# Designing a minibinder for ribosomal protein bS18

The target is small ribosomal subunit protein bS18 from Candidatus Gottesmanbacteria bacterium.

Target sequence: MRRQYKQSRRPRIIKGRKCYFCENKTFPVYKEVDVLAKFVSERGKIIARLKTGVCNKHQSILTKEVKRARFMAILPYVVRASA

Starting binder: SSFLRALAIELATVSREMVEDAERDYDSPEILETAEETKEKIAALEEEGYDDNISKMELAASAMRLLQLMEMQEAAQ

Predicted structure:
Amino acid sequence: MRRQYKQSRRPRIIKGRKCYFCENKTFPVYKEVDVLAKFVSERGKIIARLKTGVCNKHQSILTKEVKRARFMAILPYVVRASA
Amino acid sequence: SSFLRALAIELATVSREMVEDAERDYDSPEILETAEETKEKIAALEEEGYDDNISKMELAASAMRLLQLMEMQEAAQ
Repeated sequence: MRRQYKQSRRPRIIKGRKCYFCENKTFPVYKEVDVLAKFVSERGKIIARLKTGVCNKHQSILTKEVKRARFMAILPYVVRASA
Repeated sequence: SSFLRALAIELATVSREMVEDAERDYDSPEILETAEETKEKIAALEEEGYDDNISKMELAASAMRLLQLMEMQEAAQ
């Protein structure tokens, strides 16, 4: 039935991922570091929403909250080094 | 040390990102004034080559206040 299925030819495949924050009825918060870590790579970059399934609205909030989390993570070291 | 300098550069980087968010997303006079103060502290730290401990502490304090003010406005919405 598949008429010329080739590996280089593709209908768009929709991944089954749903937005974590929509599904859990929550939003990204910088204080919830364990949650934010799910959406940040090992190199510290925010993972693209196409990979995580996070919706556009929550991705915008996530970006802002990750920046805040980074600030909070470096603050103790700056304070200690400057005292 | 190169580690301490890297930390100071990162502090300036994340603080500038928070200033940009504040300027884009808020119209509160107190938030915008604190964002301007934070920009001044970033510039001072950059001018000193990221080595001045007083400038580091002043930037950290101003950026923390900016974060707290934004959080307060968000909670009031």

Nothing here has been tested at the bench, so every structure and every effect on binding is a model's prediction.

## Helices 3 and 1 against the target

What does K56M do in the binder's helix 3? The calculation favors it, and it is carried forward. Lys56 only grazes the target's Val78 and Ser82, whereas methionine settles against Val78, as the binder's Leu7 and Met57 now do too. An uncharged, flexible chain probably suits this hydrophobic spot better.

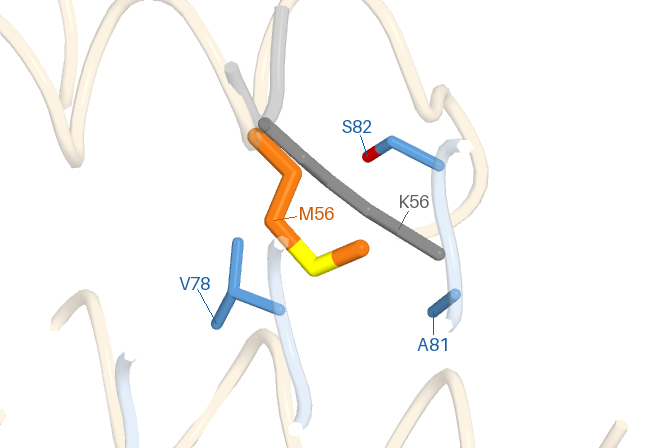
K56M beside the target's Val78, Ala81 and Ser82, with the old side chain in gray, the new one in orange and target residues in blue. In every panel, a dashed line is a polar contact in that particular model; the description keeps to bonds found in a majority of the models.

How does M18I fare in helix 1? It is disfavored, so Met18 stays. Methionine reaches the target's Arg68 and Phe71, but the shorter, branched isoleucine keeps only Phe71. The binder's Leu67 also loses the target's Tyr30 and Met72. Reach seems to matter here.

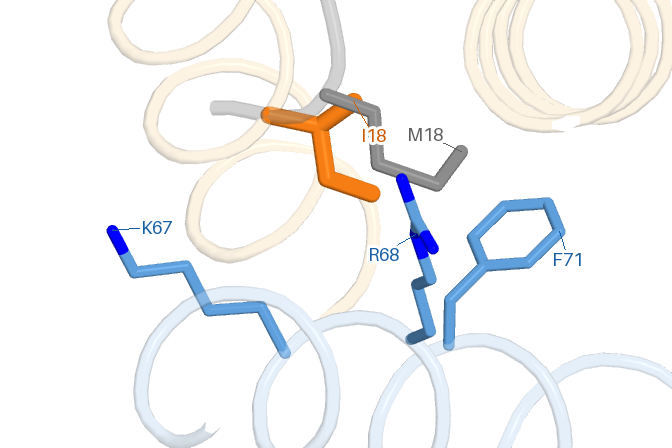
M18I with the target's Lys67, Arg68 and Phe71.

What about N53P in helix 3? The calculation is about indifferent, and Asn53 remains. Both residues rest on the target's Ser82. Proline adds a backbone hydrogen bond to it, but the binder's Met57 slips off the target's Val78, so gains and losses may cancel.

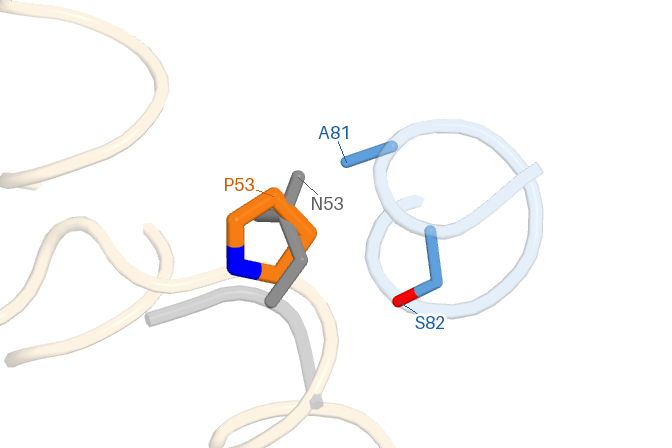
N53P near the target's Ala81 and Ser82.

What happens with E71F, further along that helix? This substitution is strongly disfavored and dropped. The binder's Glu71 both lies against the target's Tyr30 and hydrogen bonds to it. Phenylalanine touches Tyr30 and Arg68 but cannot make that bond, and its extra bulk appears to be a poor replacement.

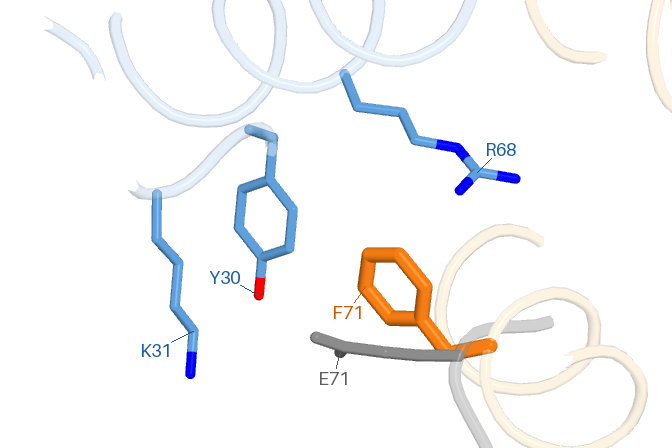
E71F among the target's Tyr30, Lys31 and Arg68.

## Around the target's Phe71 and Arg68

How does the calculation respond to A63G, in the middle of helix 3? It favors the change, making this the best design so far. Ala63 presses on the target's Phe71, while glycine hardly meets it. The binder's Leu7 and Val14 gain the target's Ile74 and Lys67, though some contacts with Val78, Val79 and Ser82 go. Glycine usually destabilizes a helix, but removing the methyl group may let the binder seat better around the ring.

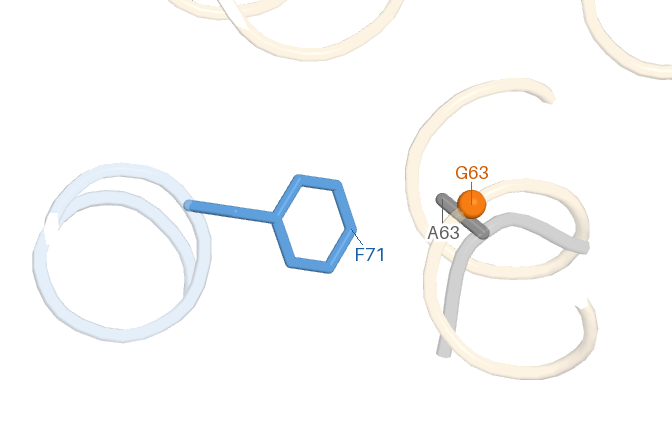
A63G next to the target's Phe71.

What comes of E17N/D21N/E71D/E74Q, spread over helices 1 and 3? The set is heavily disfavored and left behind. The binder's Glu17, Asp21 and Glu74 form salt bridges with the target's Arg70, Lys67 and Arg68, respectively, and Glu71 bonds to Tyr30. The variant has no reliable placement. Removing three negative charges opposite a basic surface is a plausible cause, but no single substitution can be blamed.

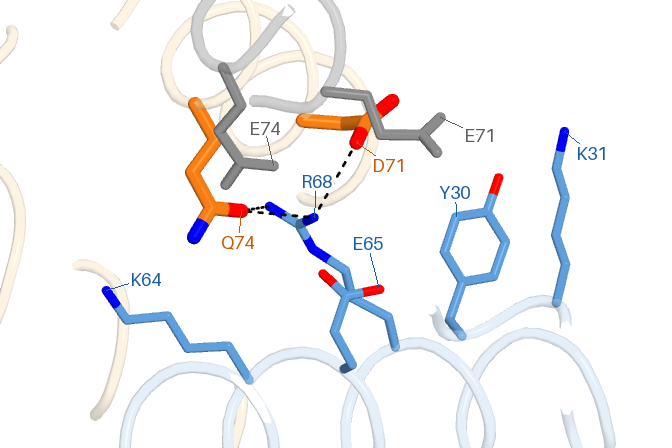
E74Q and E71D with the target's Tyr30, Lys31, Lys64, Glu65 and Arg68.

And A8G/E17K/S62A/L67I, again in both helices? This combination is favored by the calculation and becomes the best design so far. Binder positions 8 and 62 have no steady contact before or after. Lys17 still leans on the target's Lys67, but trades the salt bridge with Arg70 for a nearby like charge. Ile67 keeps the target's Tyr30 and Arg68 and exchanges Met72 for Phe71, while the binder's Met18, Met64 and Met70 gain contacts. Better packing may outweigh the lost bridge, although this round cannot divide the credit.

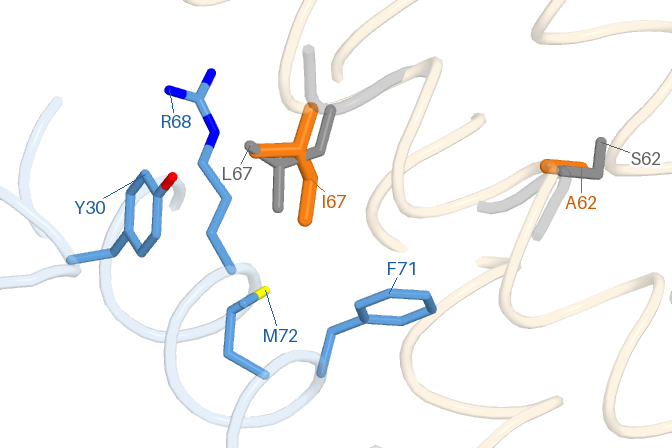
L67I and S62A with the target's Tyr30, Arg68, Phe71 and Met72.

## The patch around the target's Val78

Where does F3T/N53Q/L59F/A60R lead? The calculation comes down hard against it, and it is discarded. The binder's Asn53 hydrogen bonds to the backbone of the target's Ala81, while Phe3, Leu59 and Ala60 only brush the target. No dependable pose emerges for the variant. Arginine at 60 might crowd the target's hydrophobic Phe71, Leu75 and Val78, but the other substitutions could also contribute.

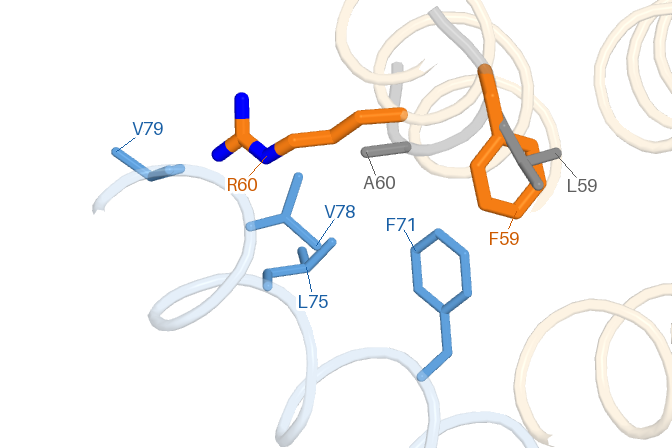
A60R and L59F laid onto the earlier design's pose, with the target's Phe71, Leu75, Val78 and Val79.

What is the effect of L7K in helix 1? It is strongly disfavored, and leucine stays. Leu7 nestles against the target's Ile74, Tyr77 and Val78, and with lysine the model cannot place the binder with confidence. Putting a charge into that nonpolar cluster is probably costly.

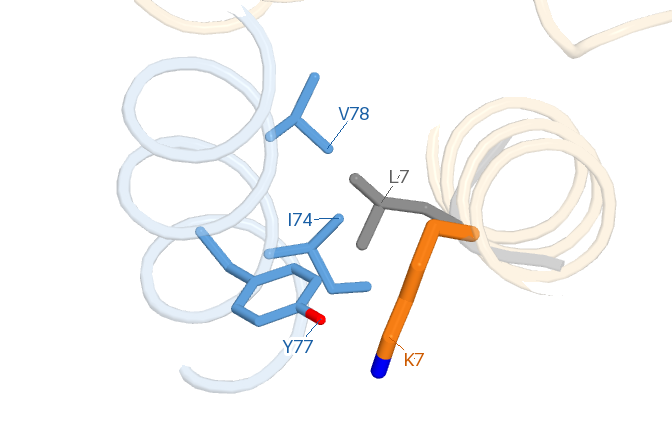
L7K facing the target's Ile74, Tyr77 and Val78.

How about M57K in helix 3? The calculation disfavors it by a wide margin, so Met57 is kept. Methionine covers the target's Val78, Val79 and Ser82, but lysine holds only the serine. The two chains are similar in length, which points to charge as the problem beside the valines.

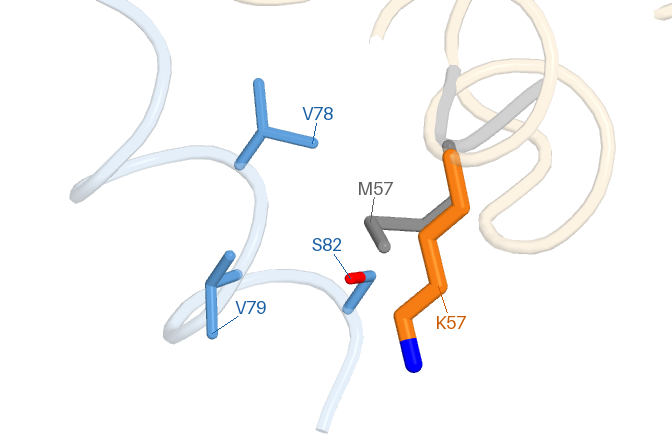
M57K with the target's Val78, Val79 and Ser82.

## From the target's Tyr30 across the interface

What does E71D do on its own? It is disfavored and not adopted. Aspartate keeps the charge of the binder's Glu71 but is one carbon shorter, losing the hydrogen bond and only skimming the target's Tyr30 and Lys31. A new salt bridge from the binder's Glu10 to the target's Arg70 does not compensate. Together with E71F, this suggests a need for both length and a hydrogen-bonding tip.

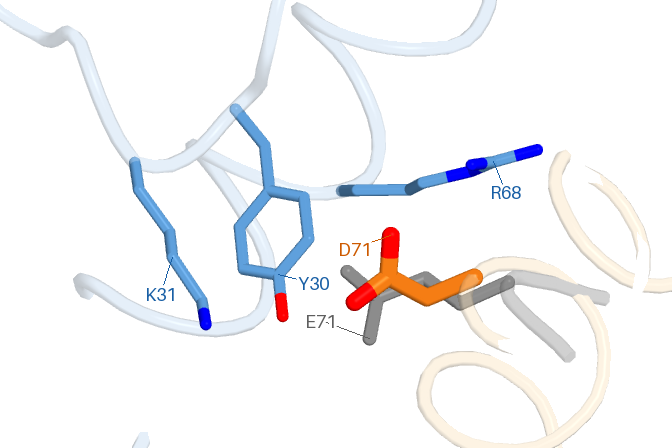
E71D beside the target's Tyr30, Lys31 and Arg68.

How is L7V/S15K/M70D/E71V received? It is sharply disfavored and set aside, with no trustworthy pose. In the best design so far, Leu7 sits in its nonpolar cluster, Ser15 grazes the target's Phe71, Met70 lies on Arg68 and Glu71 bonds to Tyr30. Valine cannot make that bond and has less reach than leucine, though neither effect is isolated here.

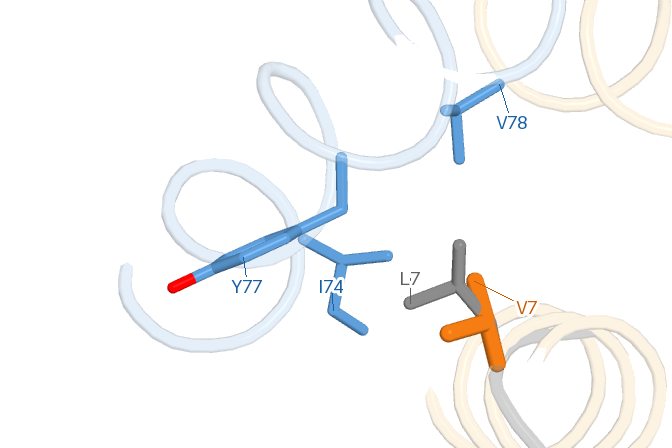
L7V laid onto the earlier design's pose, with the target's Ile74, Tyr77 and Val78.

What follows from V14L/Y26I/A60S/I67V, which includes a loop position? The calculation strongly disfavors the group, and none of it is kept. The binder's Val14, Ala60 and Ile67 all border the target's Phe71, and Tyr26 in the loop hydrogen bonds to Arg68. The variant's placement is too uncertain to read. Reshaping the ring's surroundings or removing the tyrosine hydroxyl could each be responsible.

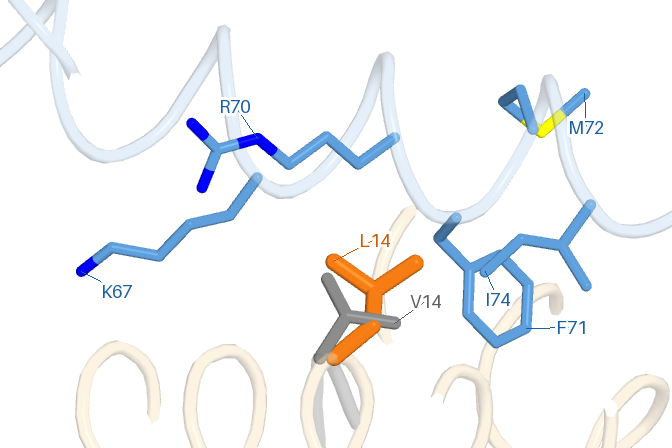
V14L laid onto the earlier design's pose, with the target's Lys67, Arg70, Phe71, Met72 and Ile74.

## Helix 3 along the target's Phe71 and Arg68

What if I67L restores the original leucine? The reversal is heavily disfavored, so Ile67 stays. Leucine keeps the target's Tyr30 and Arg68 but touches Met72 in place of Phe71. Helix 1 contacts change too, with the binder's Val14 and Met18 both losing the target's Lys67. This isolates isoleucine's value in the present design, and since the two residues are isomers, shape is the likely reason.

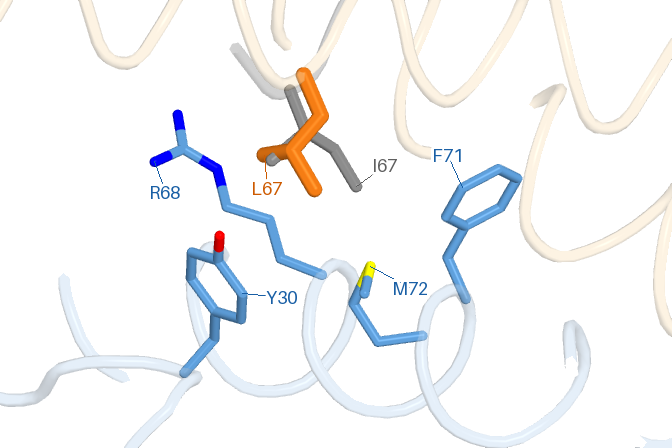
I67L with the target's Tyr30, Arg68, Phe71 and Met72.

And if G63A brings back the alanine? This is strongly disfavored, and glycine remains. Gly63 scarcely touches the target's Phe71, yet adding a methyl group leaves no convincing pose. Earlier designs did dock with alanine, so the later substitutions may have made room for the ring more important.

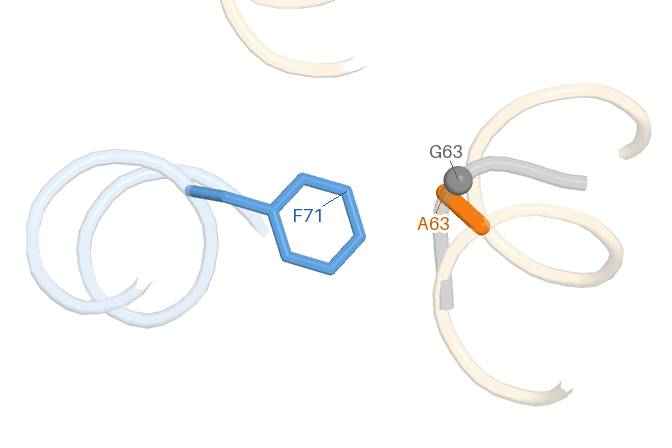
G63A beside the target's Phe71.

What does I67W bring? The calculation weighs heavily against it, and it is not retained. The binder's Ile67 fits among the target's Tyr30, Arg68 and Phe71, whereas the tryptophan variant finds no reliable position. Its double ring is probably too large for a site sensitive even to leucine's shape.

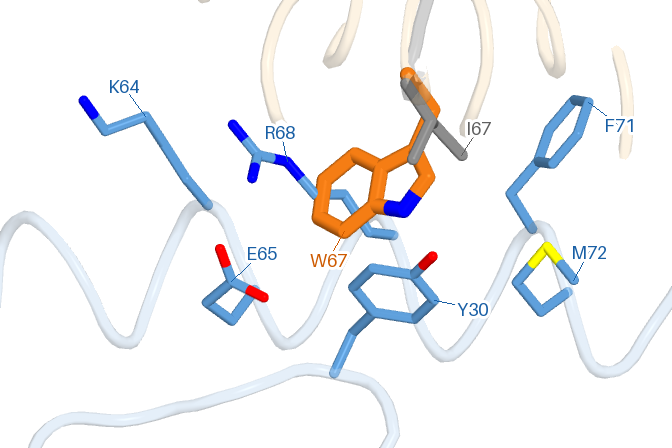
I67W laid onto the earlier design's pose, with the target's Tyr30, Lys64, Glu65, Arg68, Phe71 and Met72.

How does E74D fare near the binder's C-terminus? It is neither clearly favored nor disfavored, and Glu74 stays. Either acid forms a salt bridge with the target's Arg68 while lying near the like-charged Glu65. The binder's Glu71 gains a bridge to the target's Lys31, without evident benefit. Length seems to matter little at position 74.

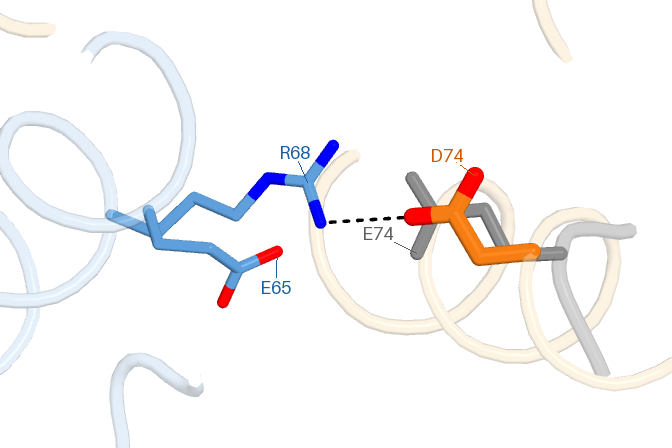
E74D with the target's Glu65 and Arg68.

## What bS18 wants from a binder

The best design overall comes from round 7 and carries A8G/E17K/K56M/S62A/A63G/L67I. The calculation favors it far above the start and predicts its interface with confidence.

Final binder: SSFLRALGIELATVSRKMVEDAERDYDSPEILETAEETKEKIAALEEEGYDDNISMMELAAAGMRLIQLMEMQEAAQ

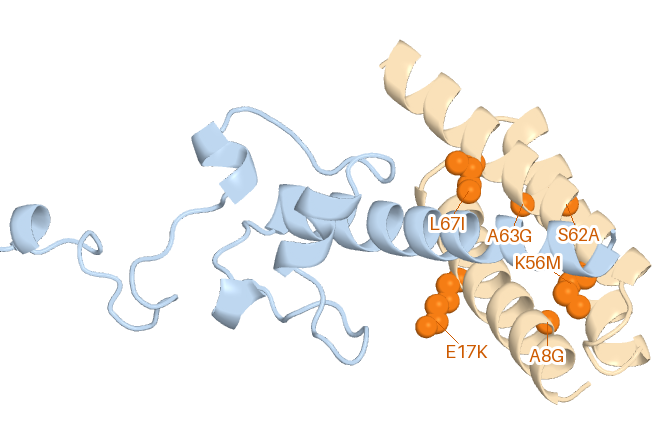
The whole final complex, with the target in pale blue, the binder in pale orange and side chains that differ from the start as orange spheres.

The predictions favor a hydrophobic center with a carefully shaped fit. The binder's Leu7, Met56 and Met57 cover the target's Val78 and its neighbors, and lysine is worse at each of those positions. Around the target's Phe71, they favor a long methionine at binder position 18, glycine at 63 and isoleucine at 67. The binder's Leu11, Val14 and Met64 also pack on that ring, though none is tested alone.

At the polar edge, the predictions favor glutamate at binder position 71 to reach the target's Tyr30, and accept either acid at 74 opposite Arg68. The modelled interface also pairs the binder's Asp21 with the target's Lys67, Asp25 with Lys64 and Tyr26 with Arg68. The changes to avoid are positive charge in the Val78 patch, added bulk at binder positions 63 and 67, and loss of the hydrogen bond to the target's Tyr30.